# Substitutions in a minibinder against a Fibrella Uma2 family endonuclease

A tryptophan stood out at the binding site on the target, a Uma2 family endonuclease from Fibrella. It belonged to a stretch of strands that also carried tyrosines and a glutamate, beside a helical patch bearing leucines and a histidine. All structures and binding effects described here were computed rather than measured.

Target sequence: METAVEQRVYTVEEYLTFEETAELRHEFVDGHLVDMAGESIVANMIALNLAVFFKATLRGQPYITLTHEVKLKVNEKRRYRYPDLMVVPATARRETHMVTEAVLVAEITSESTIETDTHSKLLEYSSLPSVQCYLIIAQTEPLVEAYIRRGDAWEYKPFRAVTDSVTIPALNLTLALTDLYEGIFQ

Starting binder sequence: MSREKRLLYRTLERLKDAFREVFNVLVFLRAHAKEFESKEFHEELFNRVKDVAEEIIDLQEMVADEIRKQ

This is the structural model for those sequences.
């Protein structure tokens, strides 16, 4: 006779220990492990275009570009995420697999993640004082939704044309959607 | 596209705008938490505004569901 095993709630210490040797990555949400969805080829290509852009334009500047294999500690006891891309100060405190701050966070969204990316993660990333820019990037059409920190508020602007460009004031950069979506919609 | 479907899209966009305004209230309250004399009042206000944000999300989902039916 087979009995069901209850899924337990993890402490932060248990999660971090488990994650060190796990074969698949998990986000941590209020004691629960959340499986990461598989990445589409299109999302992977967009992430690569972003990484290339930031690596090239930030060369020689005190920033590092990190992709989806590095954790961001959002809330020490409750939330750990794996953003699709981050730009982090080179002087930021970090561990082998984790950072505790980012200047820019980007999520390449899918139909299954769009609600989390536009609601939960917006609130979470905005709670980190270091985060100045949050980009929500569509993979099914040219669309970037940019949230830019302005003091004690966030400014929102959508960019819907391939000819648009996103200004990122905190990094003194402008991201052209033609570069972001290179090779995607042709 | 029907007139009704166009109105549903416009309604959804307005609900998204409303969410962003409520979101910025939450940001403001968090940024000024230490300036509130009553921590209990601040926490209650923050939680109540967060509930409003969640209701707006539910309304967005309701309108989006109707758009998909049409």
């Amino acid at each position: 006779m087979e009995t069901a095993v209850e899924q337990r709630v993890y402490t932060v210490e248990e999660y971090l220990t488990f994650e060190e040797t796990a074969e698949l990555r998990h986000e941590f949400v209020d004691g629960h492990l959340v499986d990461m969805a598989g990445e589409s080829i299109v999302a992977n290509m967009i992430a690569l275009n972003l990484a290339v852009f930031f690596k090239a334009t930030l060369r020689g500047q005190p920033y590092i570009t990190l992709t989806h294999e590095v954790k961001l500690k959002v809330n020490e006891k409750r939330r750990y995420r794996y953003p699709d891309l981050m730009v982090v100060p080179a002087t930021a405190r970090r561990e082998t697999h984790m950072v505790t701050e980012a200047v820019l966070v980007a999520e390449i969204t899918s139909e299954s993640t769009i609600e989390t990316d536009t609601h939960s993660k917006l609130l979470e990333y905005s709670s980190l004082p270091s985060v100045q820019c949050y980009l929500i990037i569509a993979q099914t059409e040219p669309l970037v939704e940019a949230y830019i920190r302005r003091g004690d508020a966030w400014e929102y602007k959508p960019f819907r044309a391939v000819t648009d460009s996103v200004t990122i004031p905190a990094l003194n950069l402008t991201l052209a959607l033609t570069d972001l979506y290179e090779g995607i919609f042709q | 596209m029907s007139r009704e479907k166009r109105l549903l899209y416009r309604t959804l966009e307005r609900l998204k705008d409303a969410f962003r305004e409520v979101f910025n209230v939450l940001v403001f309250l968090r940024a000024h938490a230490k300036e509130f004399e009553s921590k209990e009042f601040h926490e209650e206000l923050f939680n109540r505004v967060k509930d409003v944000a969640e209701e707006i999300i539910d309304l967005q989902e309701m309108v989006a569901d109707e758009i998909r039916k049409q």

The binder had 70 residues, so every higher residue number below belongs to the target. Its first helix set Phe23 against Leu122, Leu123, Ser126 and that tryptophan, Trp154, while Arg20 paired with Glu145. Its second helix met His119. Each variant was built on the best design so far, called the template, and compared with it.

## V27A/A53L

The V27A/A53L variant, set against the starting design, was predicted to be a stronger binder. In helix 1, Val27 had rested on Trp154, whereas the smaller alanine only grazed it and Asp152. In helix 2, Ala53 had made no lasting contact, and leucine just reached Leu123. Less crowding near the tryptophan or added hydrophobic contact could have helped, but the two were not separated. This variant became the template.

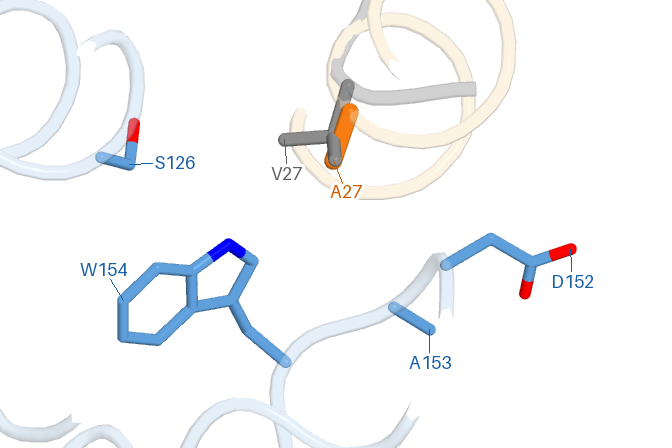
V27A near target Ser126, Asp152, Ala153 and Trp154, with the old side chain gray, the new one orange and target residues blue. Only one of the repeated predictions is pictured each time, with dashes for its possible hydrogen bonds; a bond that most other predictions lack is treated as absent in the text.

## F23Y/A27T

Judged against the template, the F23Y/A27T variant's predicted hold on the target was far looser. Phe23 had nestled among Leu122, Leu123, Ser126 and Trp154, with Ala27 a helical turn away, but the variant could not be placed reliably. Both substitutions added a hydroxyl, which may have been costly to bury on this largely nonpolar surface. Neither was kept.

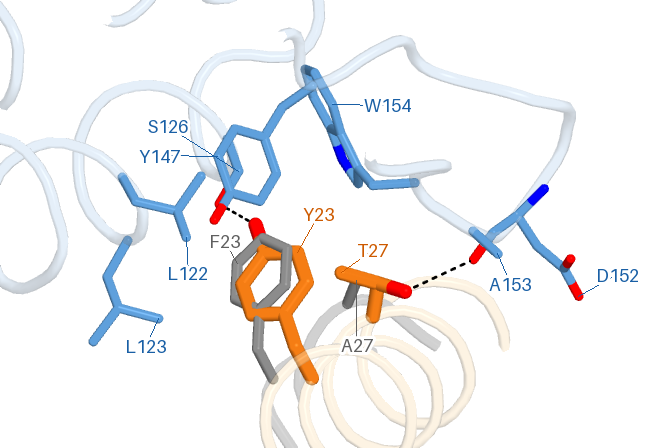
F23Y/A27T with target Leu122, Leu123, Ser126, Asp152 and Trp154.

## R20Q/A27Y

Computed binding strength for R20Q/A27Y was far lower than for the template. Arg20 had formed a salt bridge with Glu145 and hydrogen bonds with Tyr147 and Tyr156; the neutral glutamine bonded only to the Tyr156 backbone. The bulky Tyr27 lay against Leu123, Ser126 and Trp154 and hydrogen-bonded to Ser126, but the binder sat differently. Lost charge pairing, added bulk or both may have displaced it, and the pair was dropped.

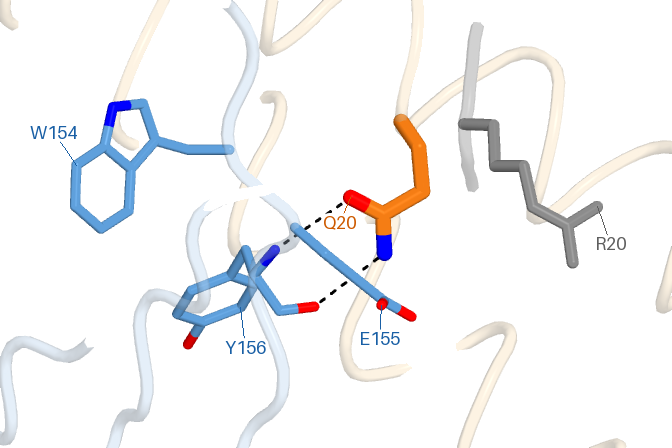
R20Q near target Trp154, Glu155 and Tyr156, with the old binder laid onto the new pose.

## A31N

As for A31N, it left predicted binding about the same. Ala31 in helix 1 had leaned on the target's loop residue Asp152. Asparagine merely brushed Arg149, Gly151 and Asp152, and binder Asn24 stopped packing against Trp154. The larger, polar side chain seemed tolerated without adding anything, so alanine stayed.

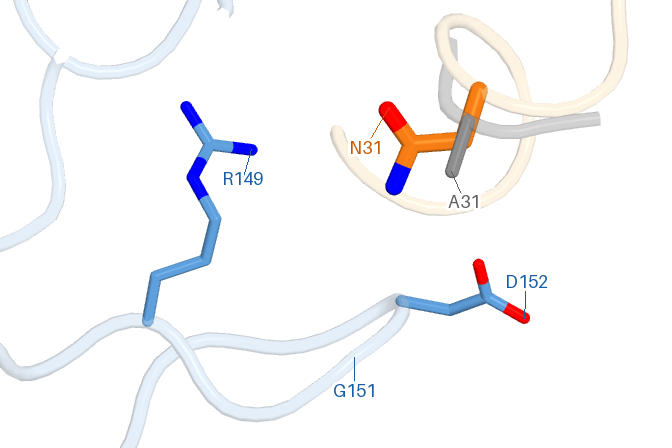
A31N beside target Arg149, Gly151 and Asp152.

## F19L/I57S

The F19L/I57S variant's predicted affinity decreased sharply. Phe19 in helix 1 and Ile57 in helix 2 had both pressed on His119, and after their replacement no dependable binding mode emerged. Removing an aromatic ring and swapping a branched hydrocarbon for a small polar group probably stripped away packing around the histidine, although neither substitution could be blamed alone. The template was retained.

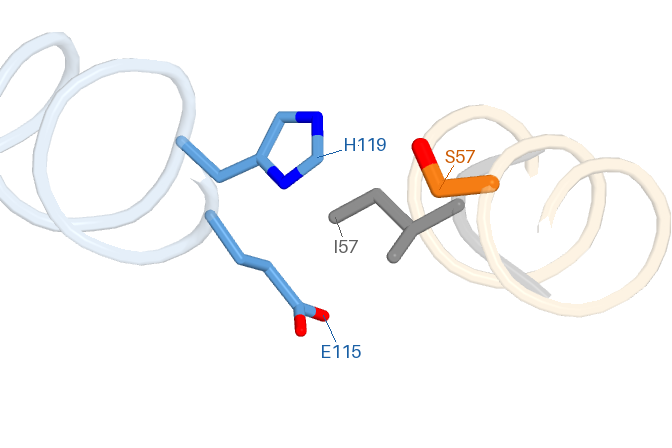
I57S near target Glu115 and His119, with the variant laid onto the template's pose.

## R20K

Set against the template, R20K was modelled as a much weaker binder. The arginine's links to Glu145, Tyr147 and Tyr156 gave way to a complex with no trustworthy arrangement. Because lysine preserved the positive charge, charge alone appeared insufficient. Arginine's flat guanidinium group, able to donate hydrogen bonds in several directions and lie against an aromatic ring, probably suited this glutamate and tyrosine cluster. Arg20 stayed.

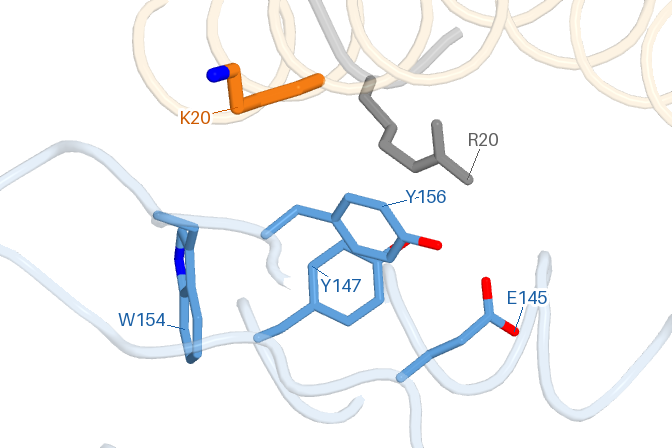
R20K with target Glu145, Tyr147, Trp154 and Tyr156.

## F28V

The F28V variant's modelled hold on the target was looser than the template's. Both phenylalanine and valine at this helix 1 position lay against Asp152, so the contacts did not explain the difference. Valine may have covered less of the loop, or its branching near the backbone may have suited the helix poorly. It was not adopted.

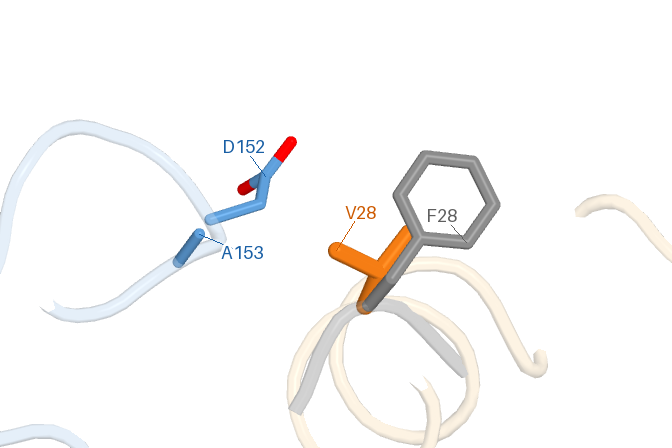
F28V beside target Asp152 and Ala153.

## F23Y/H32K

Predicted binding strength for F23Y/H32K was far below the template's. Phe23 had occupied the leucine and tryptophan patch, and His32 had touched and hydrogen-bonded to Asp152; the variant had no convincing placement. Tyr23 had now appeared in two poor variants, which cast suspicion on its hydroxyl, though each time another substitution came with it. The template stood.

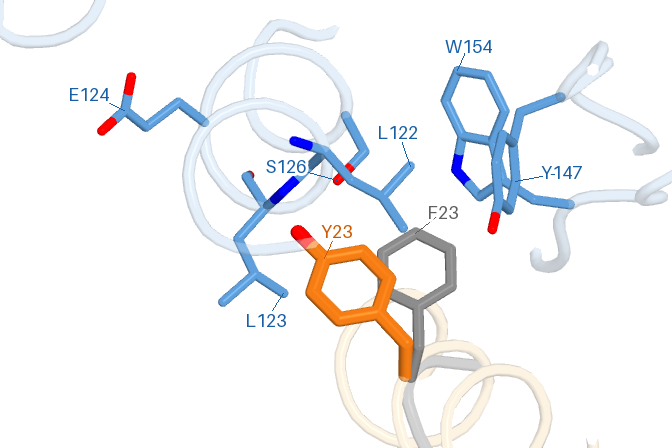
F23Y among target Leu122, Leu123, Ser126 and Trp154, with the variant laid onto the template's pose.

## F23L/E61Q

Next came F23L/E61Q, which hurt predicted binding badly. Glu61 in helix 2 had sat near the like-charged Glu115, so a neutral glutamine might have eased repulsion. Leucine, however, lacked the broad ring that Phe23 had presented to Trp154 and the leucines, and the binder's position became uncertain. Losing the ring seemed the likelier cause, but it was not isolated. Both substitutions were discarded.

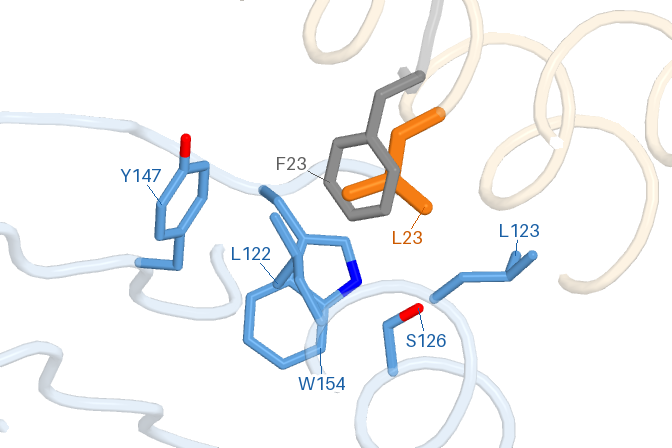
F23L with target Leu122, Leu123, Ser126, Tyr147 and Trp154.

## E54D

The E54D variant's computed affinity was roughly maintained. Neither acid at this helix 2 position made a persistent contact with the target, which probably explained why shortening it mattered little. Binder Phe19 picked up a contact with Leu122 without evident benefit, and Glu54 remained.

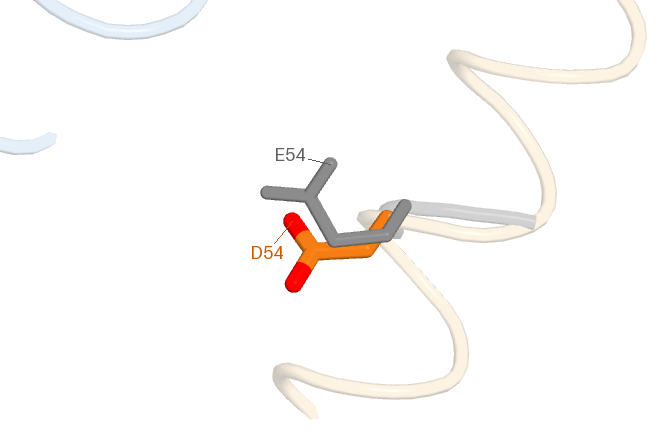
E54D, with no target residue close enough to be drawn.

## Q60M

The Q60M variant, set against the template, was a stronger predicted binder. Gln60 in helix 2 had hydrogen-bonded to His119, whereas methionine lay against both His119 and Glu115. Elsewhere on the binder, Leu12 met Glu115, Lys16 formed a salt bridge with it, Phe19 reached Leu123, and Glu61 was no longer close to Glu115. A flexible nonpolar side chain apparently served better here than the hydrogen bond, perhaps by letting the helices settle against the target. This variant became the template.

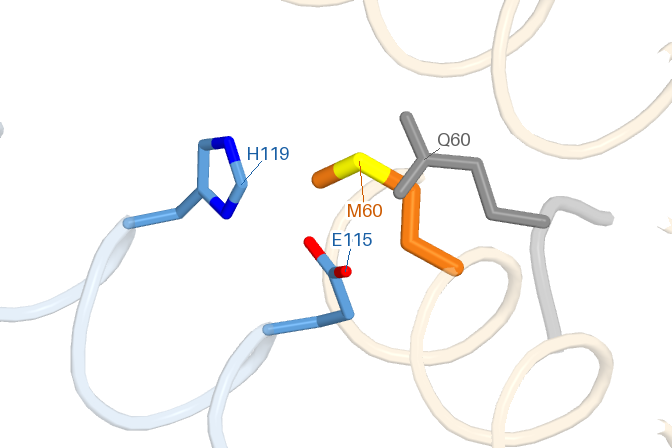
Q60M beside target Glu115 and His119.

## F19L/F23N

Judged against the new template, the F19L/F23N variant's expected hold was much looser. Between them, the two phenylalanines had covered His119, Leu122, Leu123, Ser126 and Trp154. With a smaller leucine and a polar asparagine in their place, no reliable complex was found, probably because much of the hydrophobic center of the interface was gone. Both rings were kept.

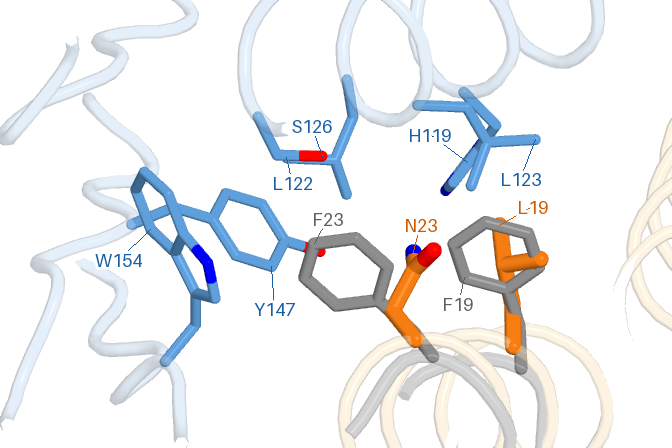
F19L/F23N near target His119, Leu122, Leu123 and Trp154, with the variant laid onto the template's pose.

## N24S/H32N

Modelled binding strength for N24S/H32N came out far lower than for the template. Asn24 had rested on Ala153 and hydrogen-bonded to the Trp154 backbone, but serine held no lasting contact. Asn32 only skimmed Asp152, to which histidine had hydrogen-bonded. Binder Phe28 also lost its packing and backbone hydrogen bond with Asp152, and Arg20 its hydrogen bond to Tyr147. Together, the shorter side chains seemed to release this edge of the site, and they were not carried forward.

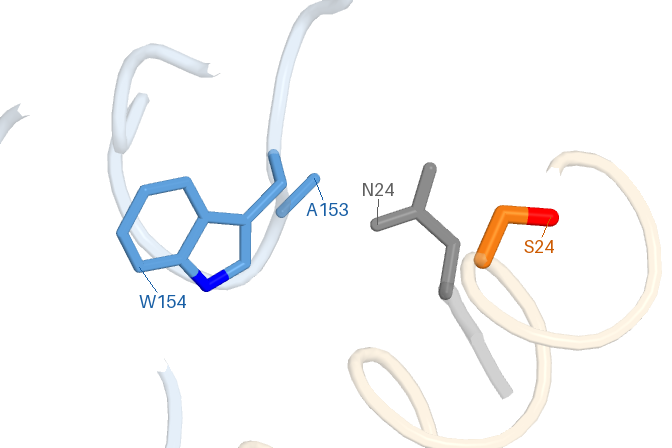
N24S beside target Ala153 and Trp154.

## F23I/R30T

Turning to F23I/R30T, this pair greatly weakened predicted binding. Ile23 still met Leu122, Leu123 and Trp154 but missed Ser126, and Thr30 lost the contact that arginine had made with Ser127. In helix 2, Ile57 came away from Thr116 and His119, and Glu61 lost a hydrogen bond to the Thr116 backbone. A changed fit along helix 1 may have unseated helix 2, though either substitution could have been responsible. The template was unchanged.

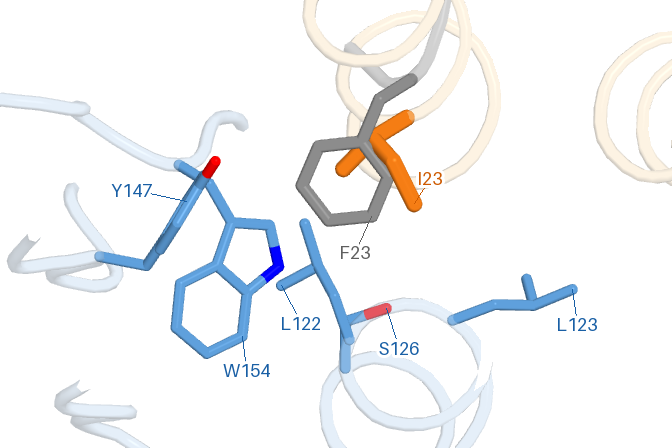
F23I among target Leu122, Leu123, Ser126, Tyr147 and Trp154.

## K50E/E55D

The K50E/E55D variant's predicted affinity increased. Neither helix 2 position touched the target consistently before or after, and binder Glu61 stopped packing against Thr116, so the contacts offered no explanation. A more negative overall charge or a subtle adjustment of the helix might have contributed. Both substitutions were kept.

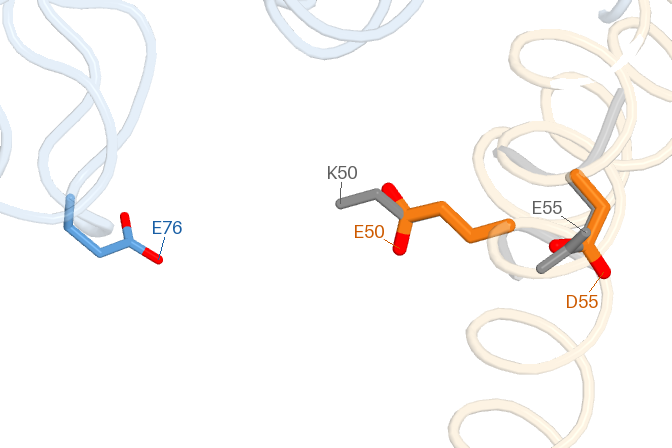
K50E/E55D with target Glu76.

## V27A/K50E/A53L/E55D/Q60M

The best design combined these substitutions. It was predicted to bind far better than the starting design, and its interface was modelled with confidence.

Final binder sequence: MSREKRLLYRTLERLKDAFREVFNVLAFLRAHAKEFESKEFHEELFNRVEDVLEDIIDLMEMVADEIRKQ

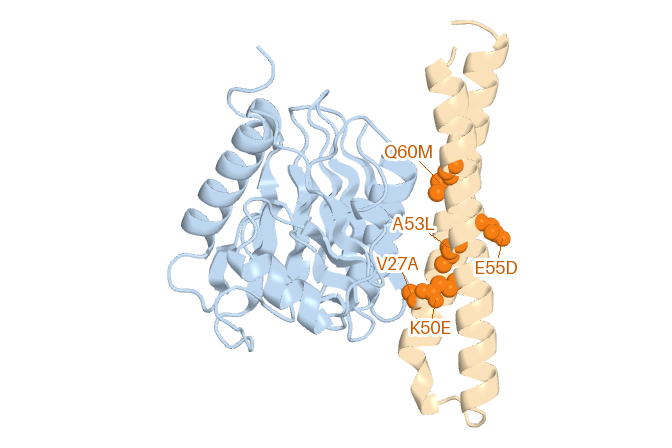
The whole final complex, with the target pale blue, the binder pale orange and side chains that differ from the start as orange spheres.

## What the target wanted from a binder

The predictions favored an aromatic center on helix 1, with Phe23 against Trp154 and the leucines, and Phe19 against His119 and Leu123. Every variant that replaced either fared far worse, although each carried two substitutions. The clearest single requirement was Arg20 facing Glu145, Tyr147 and Tyr156, where even lysine fell far short. Along Asp152 to Trp154, the favored designs retained the large Phe28 and the hydrogen-bonding Asn24 and His32.

On helix 2, the predictions preferred nonpolar Ile57 and Met60 around His119, the latter accompanied by a salt bridge from Lys16 in helix 1 to Glu115. A small Ala27 with a larger Leu53 helped as a pair, as did Glu50 with Asp55 outside the interface. The changes to avoid, on this computed evidence, were polar or nonaromatic replacements for Phe23, shorter side chains along the Asp152 edge, and any loss of the arginine at position 20.